# A nanobody against a molybdopterin synthase sulfur carrier subunit

The target was the molybdopterin synthase sulfur carrier subunit from Bacteroidota.

Target sequence: MPTLIIPTPLRKFTDSQGTFSAPADTVKSLLASLAEAHPGLKPHLFEDSGALRSFIRVYVGDEDIHALQGEDTPLDGRDDVSIIPAIAGGVGRSIL

Starting nanobody, numbered sequentially rather than by an antibody scheme: EVQLVESGGGLVQAGGSLRLSCVASGITIEGDLMAWYRQPPGNERDWVATISDERTNYADSVKGRFTVSRDNAKNTLYLQMNSLEPEDTATYYCWDRRTKIWGQGTLVTVSS

Structure prediction before any mutation:
Amino acid sequence: MPTLIIPTPLRKFTDSQGTFSAPADTVKSLLASLAEAHPGLKPHLFEDSGALRSFIRVYVGDEDIHALQGEDTPLDGRDDVSIIPAIAGGVGRSIL
Amino acid sequence: EVQLVESGGGLVQAGGSLRLSCVASGITIEGDLMAWYRQPPGNERDWVATISDERTNYADSVKGRFTVSRDNAKNTLYLQMNSLEPEDTATYYCWDRRTKIWGQGTLVTVSS
Repeated sequence: MPTLIIPTPLRKFTDSQGTFSAPADTVKSLLASLAEAHPGLKPHLFEDSGALRSFIRVYVGDEDIHALQGEDTPLDGRDDVSIIPAIAGGVGRSIL
Repeated sequence: EVQLVESGGGLVQAGGSLRLSCVASGITIEGDLMAWYRQPPGNERDWVATISDERTNYADSVKGRFTVSRDNAKNTLYLQMNSLEPEDTATYYCWDRRTKIWGQGTLVTVSS
């Protein structure tokens, strides 16, 4: 199962857990499983339309999914997926 | 030079089958996560199927009908498509996650 790494400011919505693992075939399905398991996260990750908020960056390993296939980026069971809130106007990996 | 070249597309009646091939040159695909995507006419590109050393995965719309496989000796990725429906009409692309390289695509047209 791929492992999602939860940024510190969001851990109050995941019972203080720093990681989440679920069966997932794409980034989209992993994030959906997280939001289903922890509904309080939904408004912090997603707009009302269901789209990922524009200031949220998602990485598969060291690669921003924008350089891959976005939310349709396929996952392997050994993948680490990181959620990183971006600094306004840029893409950053170390903002928390 | 690195290339992925798809083939095997064509016109087929609903309920029919096609097998797509994606031949890689200039890279070795063994061990890579590779995927099939499709772009229906006038629409966005959608994920179809993934293969890695660990597993295969499928979009819900094709699960049970499509099978992804690869032959490492031939450096070739396959998509077996059964029980085709008109909604499967699209240009099909293979993609290698490690190198981020796309193929040029092969058109599949499913007539009713």

All structures and effects on binding described here were predicted by computation, not measured.

## CDR1, CDR3 and the target's Pro74

The first trial combined three binder mutations: leucine 33 to isoleucine, tryptophan 95 to tyrosine and arginine 97 to tyrosine. Leu33 had rested against the target's Pro74, Leu75 and Asp76, and Trp95 against its Leu68, Gln69 and Pro74. Arg97 had hydrogen-bonded to the Pro74 backbone and formed a salt bridge with target Asp79. Together, it seemed, the mutations left predicted affinity far lower. No reliable complex emerged, and no single mutation could be blamed.

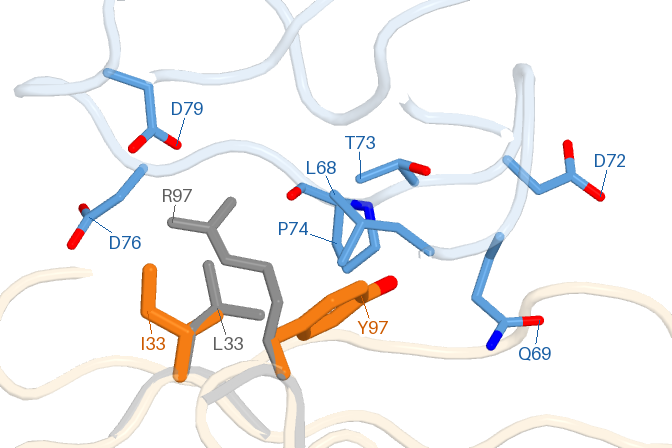
Arginine 97 to tyrosine and leucine 33 to isoleucine, overlaid on the parent pose near Pro74, Asp76 and Asp79, with old side chains gray, new ones orange and target residues blue. Here and below, any dashes link polar atoms that lie close in one sampled model; the discussion ignores those that don't recur across predictions.

The next trial changed only arginine 97 to lysine, at the binder's link to target Pro74 and Asp79. With lysine introduced, binding was predicted to weaken greatly, and the nanobody could not be placed with confidence. Charge alone was apparently insufficient: arginine's longer, forked side chain may have been needed to reach both partners.

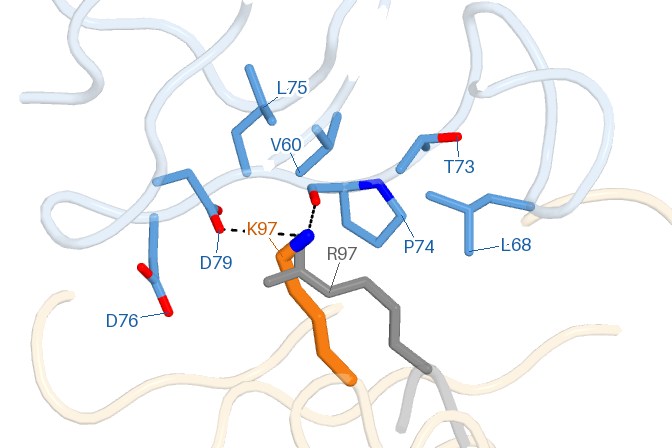
Arginine 97 to lysine, near target Pro74 and Asp79.

## CDR2 and its surroundings

Asparagine 57 to histidine altered a CDR2 residue lying against the target's Asp25. It tended to leave predicted binding alone and was not retained. His57 added a hydrogen bond to Asp25, but binder Arg55 lost one to the backbone of target Leu75, so gain and loss may have cancelled.

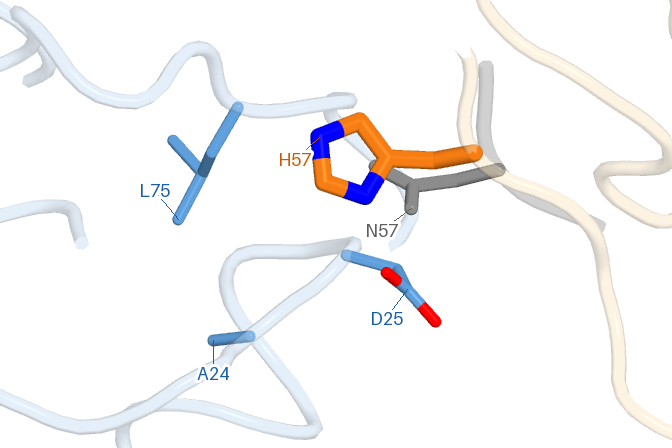
Asparagine 57 to histidine, near target Ala24, Asp25 and Leu75.

Threonine 50 to leucine replaced a small CDR2 side chain touching target Pro74. The prediction classed it as strongly affinity-reducing, with no dependable binding arrangement. Leucine is larger and lacks a hydroxyl group, and probably fitted poorly against the rigid proline ring.

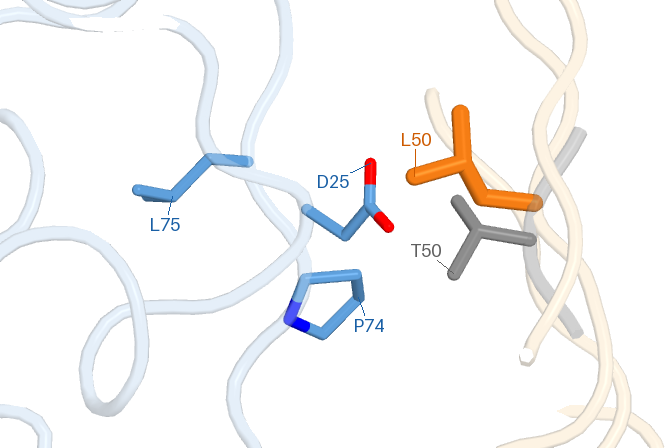
Threonine 50 to leucine, near target Pro74 and Leu75.

Leucine 33 to valine, asparagine 57 to aspartate and tyrosine 58 to glutamine came together. Leu33 had covered target residues 74 to 76, Asn57 had touched target Asp25, and Tyr58 had only grazed it. The combination appeared to leave modelled affinity much lower, and its position on the target was uncertain. A shorter residue 33 or a new negative charge beside Asp25 could have contributed.

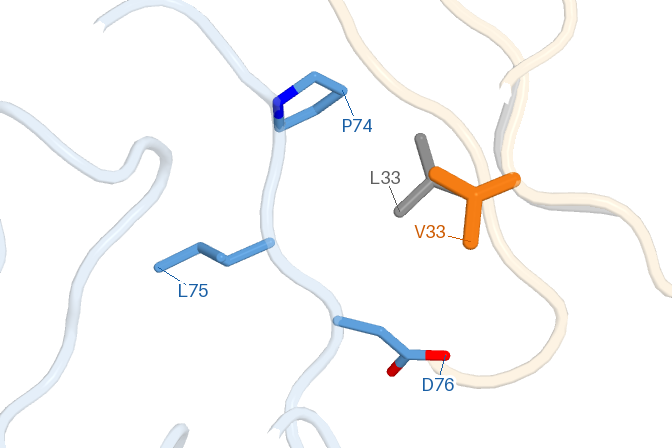
Leucine 33 to valine, near target Pro74, Leu75 and Asp76.

The following trial joined threonine 50 to phenylalanine, serine 52 to histidine and tryptophan 95 to valine. Thr50 and Trp95 had both contacted target Pro74, while Ser52 had hydrogen-bonded to target Asp76. When all three were introduced, predicted binding fell sharply and no credible complex remained. Two small residues had become rings and a large ring had gone, so several misfits were possible.

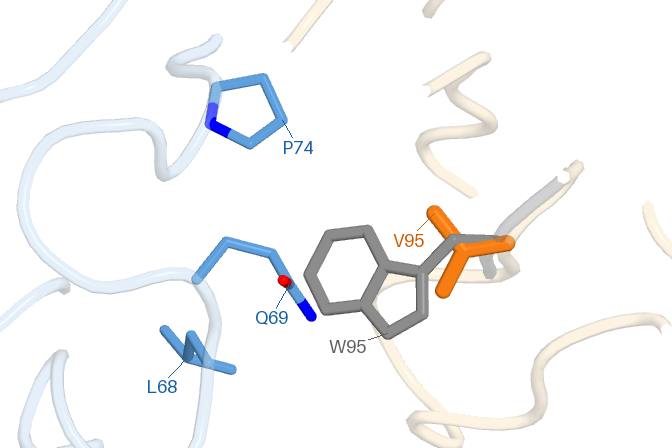
Tryptophan 95 to valine, overlaid on the parent pose near target Leu68, Gln69 and Pro74.

Alanine 35 to tyrosine enlarged a CDR1 residue at the limit of contact with target Pro74. It worsened predicted binding greatly, leaving the docking unresolved. Alanine's faint contact evidently did not mean that there was room for an aromatic ring.

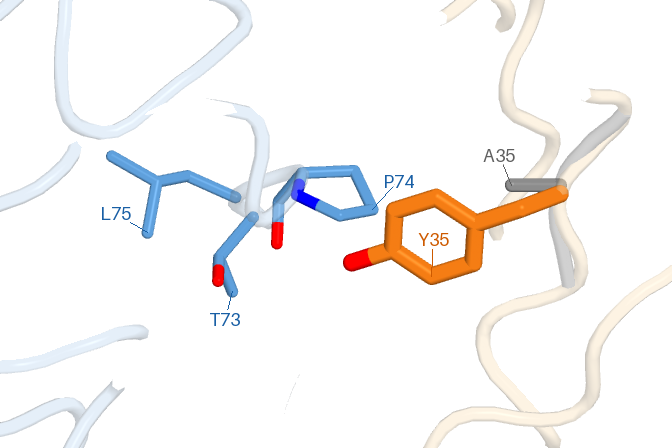
Alanine 35 to tyrosine, overlaid on the parent pose near target Thr73, Pro74 and Leu75.

Tyrosine 58 to aspartate changed the CDR2 residue that grazed target Asp25. This mutant was classed as affinity-enhancing in the prediction and became the parent sequence. Asp58 stayed just as marginal to the interface, so its contacts did not explain the gain.

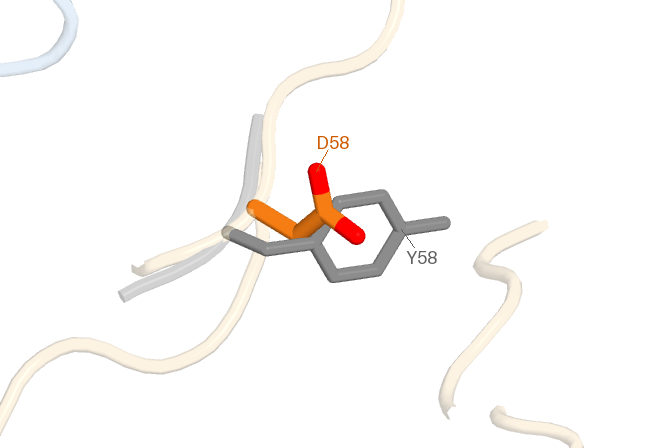
Tyrosine 58 to aspartate, with no target residue close enough to be drawn.

## Around the target's 74–79 loop

The parent sequence, now carrying Asp58, received leucine 33 to tyrosine, glutamate 54 to valine and arginine 97 to methionine. Leu33 and Arg97 had held the target loop as before. Glu54 had sat near the like-charged target Asp76 and hydrogen-bonded to the backbone of Gly77 and Arg78. Predicted affinity appeared far lower, with no trustworthy complex. Neither valine nor methionine could supply the former polar bonds, although the three effects were not separated.

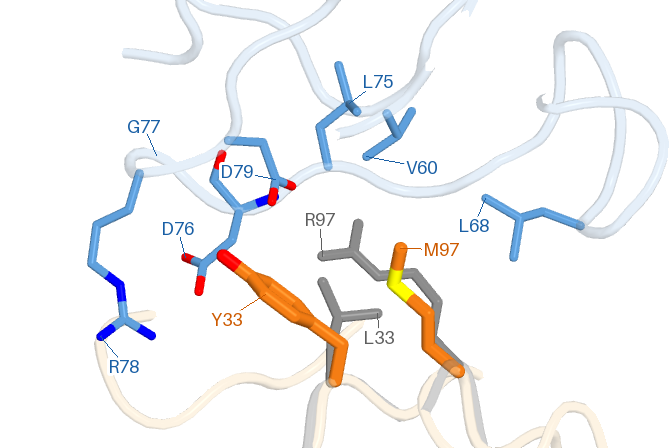
Arginine 97 to methionine and leucine 33 to tyrosine, overlaid on the parent pose near target Asp76, Arg78 and Asp79.

Serine 52 to arginine replaced the binder's short hydrogen-bonding partner for target Asp76. Introduced alone, it was predicted to weaken binding and was set aside. Arg52 formed salt bridges with Asp76 and Asp79 but also lay against the target's positively charged Arg78. Binder Asp53 paired with Arg78, binder Trp47 reached Pro74, and Glu54 no longer sat close to the charge of Asp76. However, Leu33 lost contact with Asp76, and Glu54 lost its bond to the Gly77 backbone. These losses and the neighbouring positive charges may have outweighed the gains.

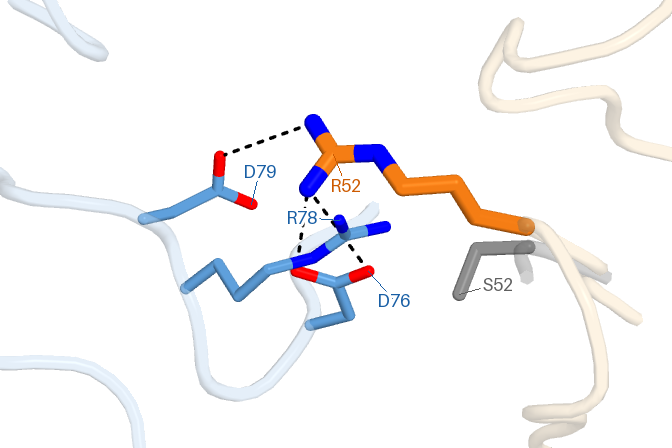
Serine 52 to arginine, near target Asp76, Arg78 and Asp79.

Serine 52 to tyrosine offered target Asp76 a different hydroxyl group in place of serine's. Predicted binding became much worse, and no convincing placement was found. The stiff ring probably could neither put its hydroxyl where serine's had been nor bend to fit as arginine could.

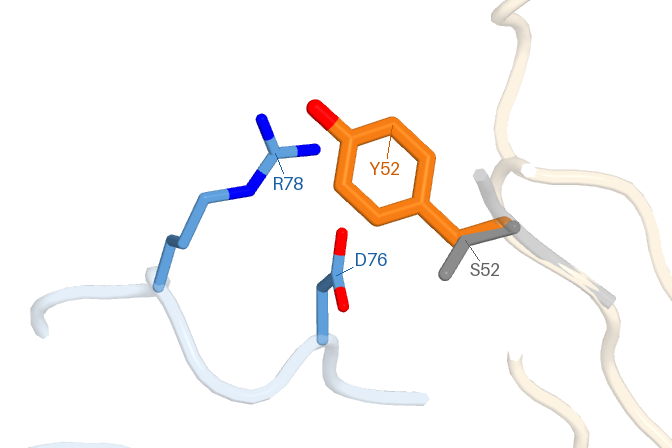
Serine 52 to tyrosine, overlaid on the parent pose near target Asp76 and Arg78.

Tryptophan 95 to isoleucine replaced the CDR3 ring spanning target Leu68, Gln69 and Pro74. Its predicted classification was severely affinity-reducing, without a well-defined complex. Isoleucine was still hydrophobic but presumably too small to bridge the target's short helix and its loop.

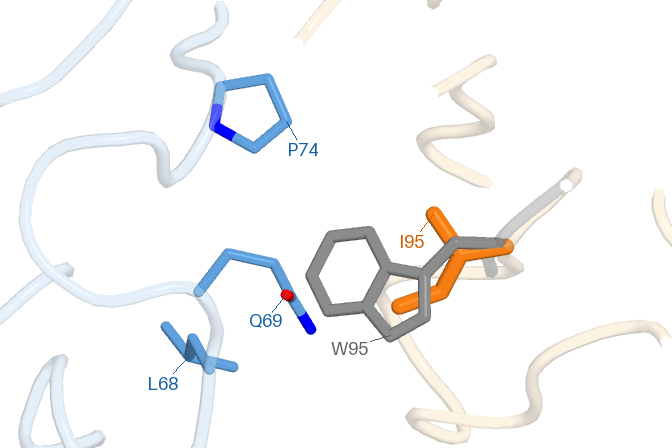
Tryptophan 95 to isoleucine, overlaid on the parent pose near target Leu68, Gln69 and Pro74.

Leucine 33 to lysine put a positive charge where the binder met target Pro74, Leu75 and Asp76. This seemed to leave computed affinity far lower, and the binding geometry was uncertain. Despite the nearby aspartate, the site probably depended on leucine's particular nonpolar shape.

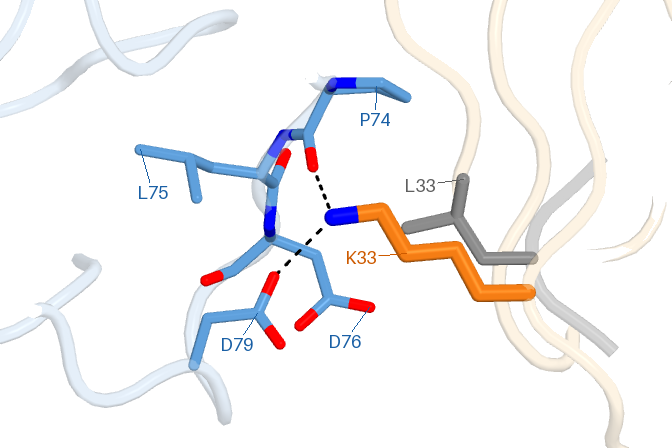
Leucine 33 to lysine, near target Pro74, Leu75 and Asp76.

Another trial combined serine 52 to arginine, arginine 55 to glutamate and asparagine 57 to histidine. Ser52 had bonded to target Asp76, and Asn57 had touched target Asp25. Arg55 had lain against Asp76 and hydrogen-bonded to the backbone of target Ala24 and Leu75. With these mutations introduced, binding was predicted to improve greatly, and the variant became the parent sequence.

Arg52 again bridged Asp76 and Asp79, and binder Asp53 paired with target Arg78. His57 hydrogen-bonded to Asp25 and touched Asp76. Glu55, although close to the like charge of Asp76, took over the Gly77 backbone bond from Glu54, which moved away from Asp76. Arg52 alone had been unfavorable, and His57 neutral in the starting design, so the gain seemed to need Glu55 or the combination. Removing the positive charge at 55 may have helped accommodate one at 52, but Glu55 was never tested alone.

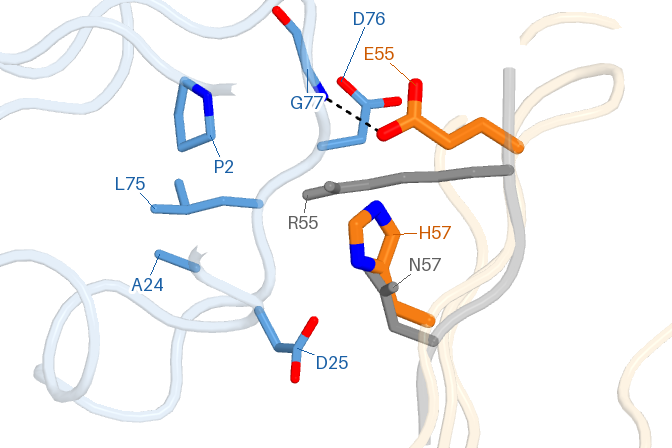
Arginine 55 to glutamate and asparagine 57 to histidine, near target Asp25, Asp76 and Gly77.

Alanine 35 to lysine, arginine 52 to lysine and glutamate 55 to valine were then made in this parent sequence. Ala35 had skirted target Pro74, Arg52 had bridged its two loop aspartates, and Glu55 had bonded to its Gly77 backbone. The set worsened predicted binding greatly and gave no reliable complex. Crowding at 35 and disruption of the CDR2 polar contacts were both plausible causes.

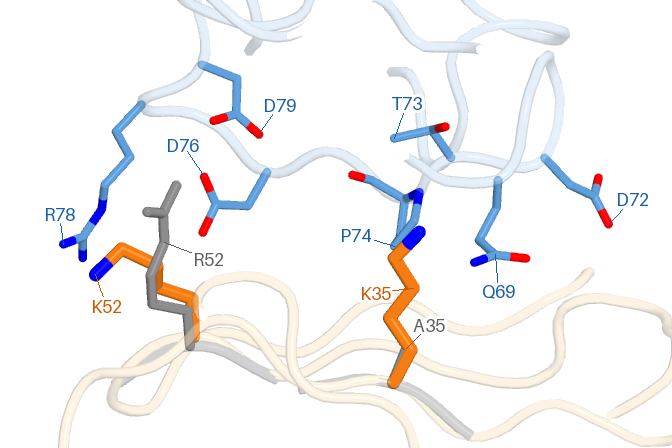
Arginine 52 to lysine and alanine 35 to lysine, overlaid on the parent pose near target Pro74, Asp76 and Asp79.

Threonine 50 to glycine, glutamate 55 to asparagine and arginine 97 to leucine altered the binder's contacts with target Pro74, Gly77 and Asp79. This mutant was predicted to be strongly affinity-reducing, and its docking was unresolved. Losing Arg97 might have sufficed, given the earlier lysine result, but the other mutations could also have mattered.

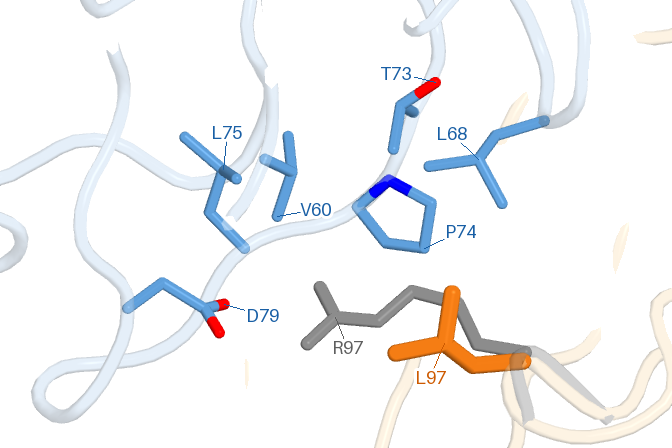
Arginine 97 to leucine, overlaid on the parent pose near target Pro74 and Asp79.

Arginine 52 to glutamate, glutamate 55 to aspartate and tryptophan 95 to phenylalanine changed the binder's partners for target Asp76 and Asp79, for Gly77, and for the Leu68 patch, respectively. Expected affinity came out far lower, with no credible arrangement. Glu52 would have faced two acidic residues, and the other side chains had less reach, so each was a possible cause.

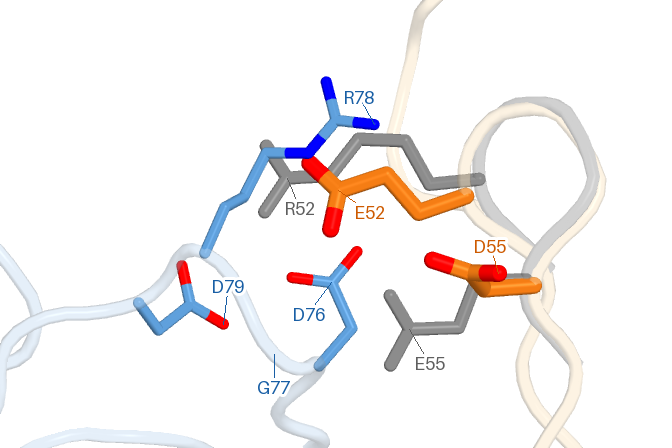
Arginine 52 to glutamate and glutamate 55 to aspartate, overlaid on the parent pose near target Asp76, Gly77 and Asp79.

Threonine 50 to arginine placed a long, charged side chain at the binder's contact with target Pro74. Once it was introduced, predicted binding weakened drastically and the complex could not be modelled with confidence. Like leucine, arginine probably exceeded the space available.

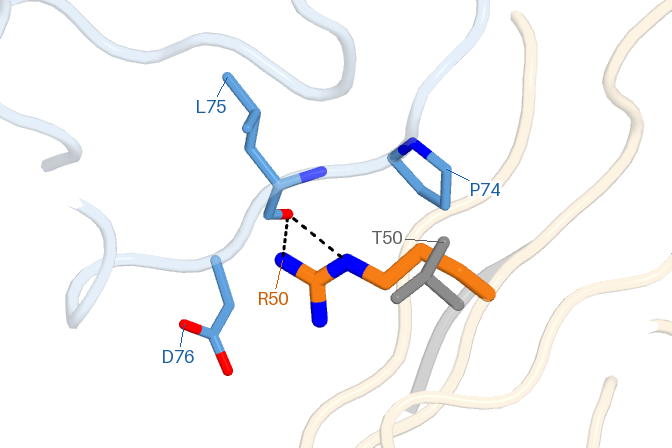
Threonine 50 to arginine, near target Pro74, Leu75 and Asp76.

## The interface as a whole

The best design carried serine 52 to arginine, arginine 55 to glutamate, asparagine 57 to histidine and tyrosine 58 to aspartate. It was predicted to bind far better than the starting nanobody, although its modelled interface was only moderately certain.

Final sequence: EVQLVESGGGLVQAGGSLRLSCVASGITIEGDLMAWYRQPPGNERDWVATIRDEETHDADSVKGRFTVSRDNAKNTLYLQMNSLEPEDTATYYCWDRRTKIWGQGTLVTVSS

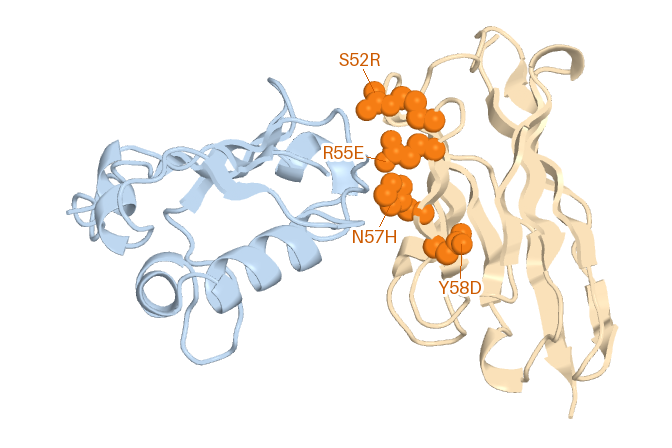
The final complex, with the target pale blue, the binder pale orange and side chains that differ from the start as orange spheres.

The predictions favored a close fit around the target's Pro74, with nonpolar leucine at binder position 33, small residues at 35 and 50, and a broad tryptophan at 95. Position 97 favored arginine, which engaged both the Pro74 backbone and Asp79. Binder Tyr37, Trp47, Lys100 and Trp102 supplied further contacts but were never varied.

Gains came from CDR2. Arg52, facing the target's Asp76 and Asp79, was favored in company with Glu55, bonded to the Gly77 backbone, and His57, bonded to Asp25. Aspartate at 58 helped for reasons the contacts did not reveal. The predictions argued against added bulk at 35 or 50, lysine at 33 or 97, a small aliphatic residue at 95, and tyrosine or an unaccompanied arginine at 52.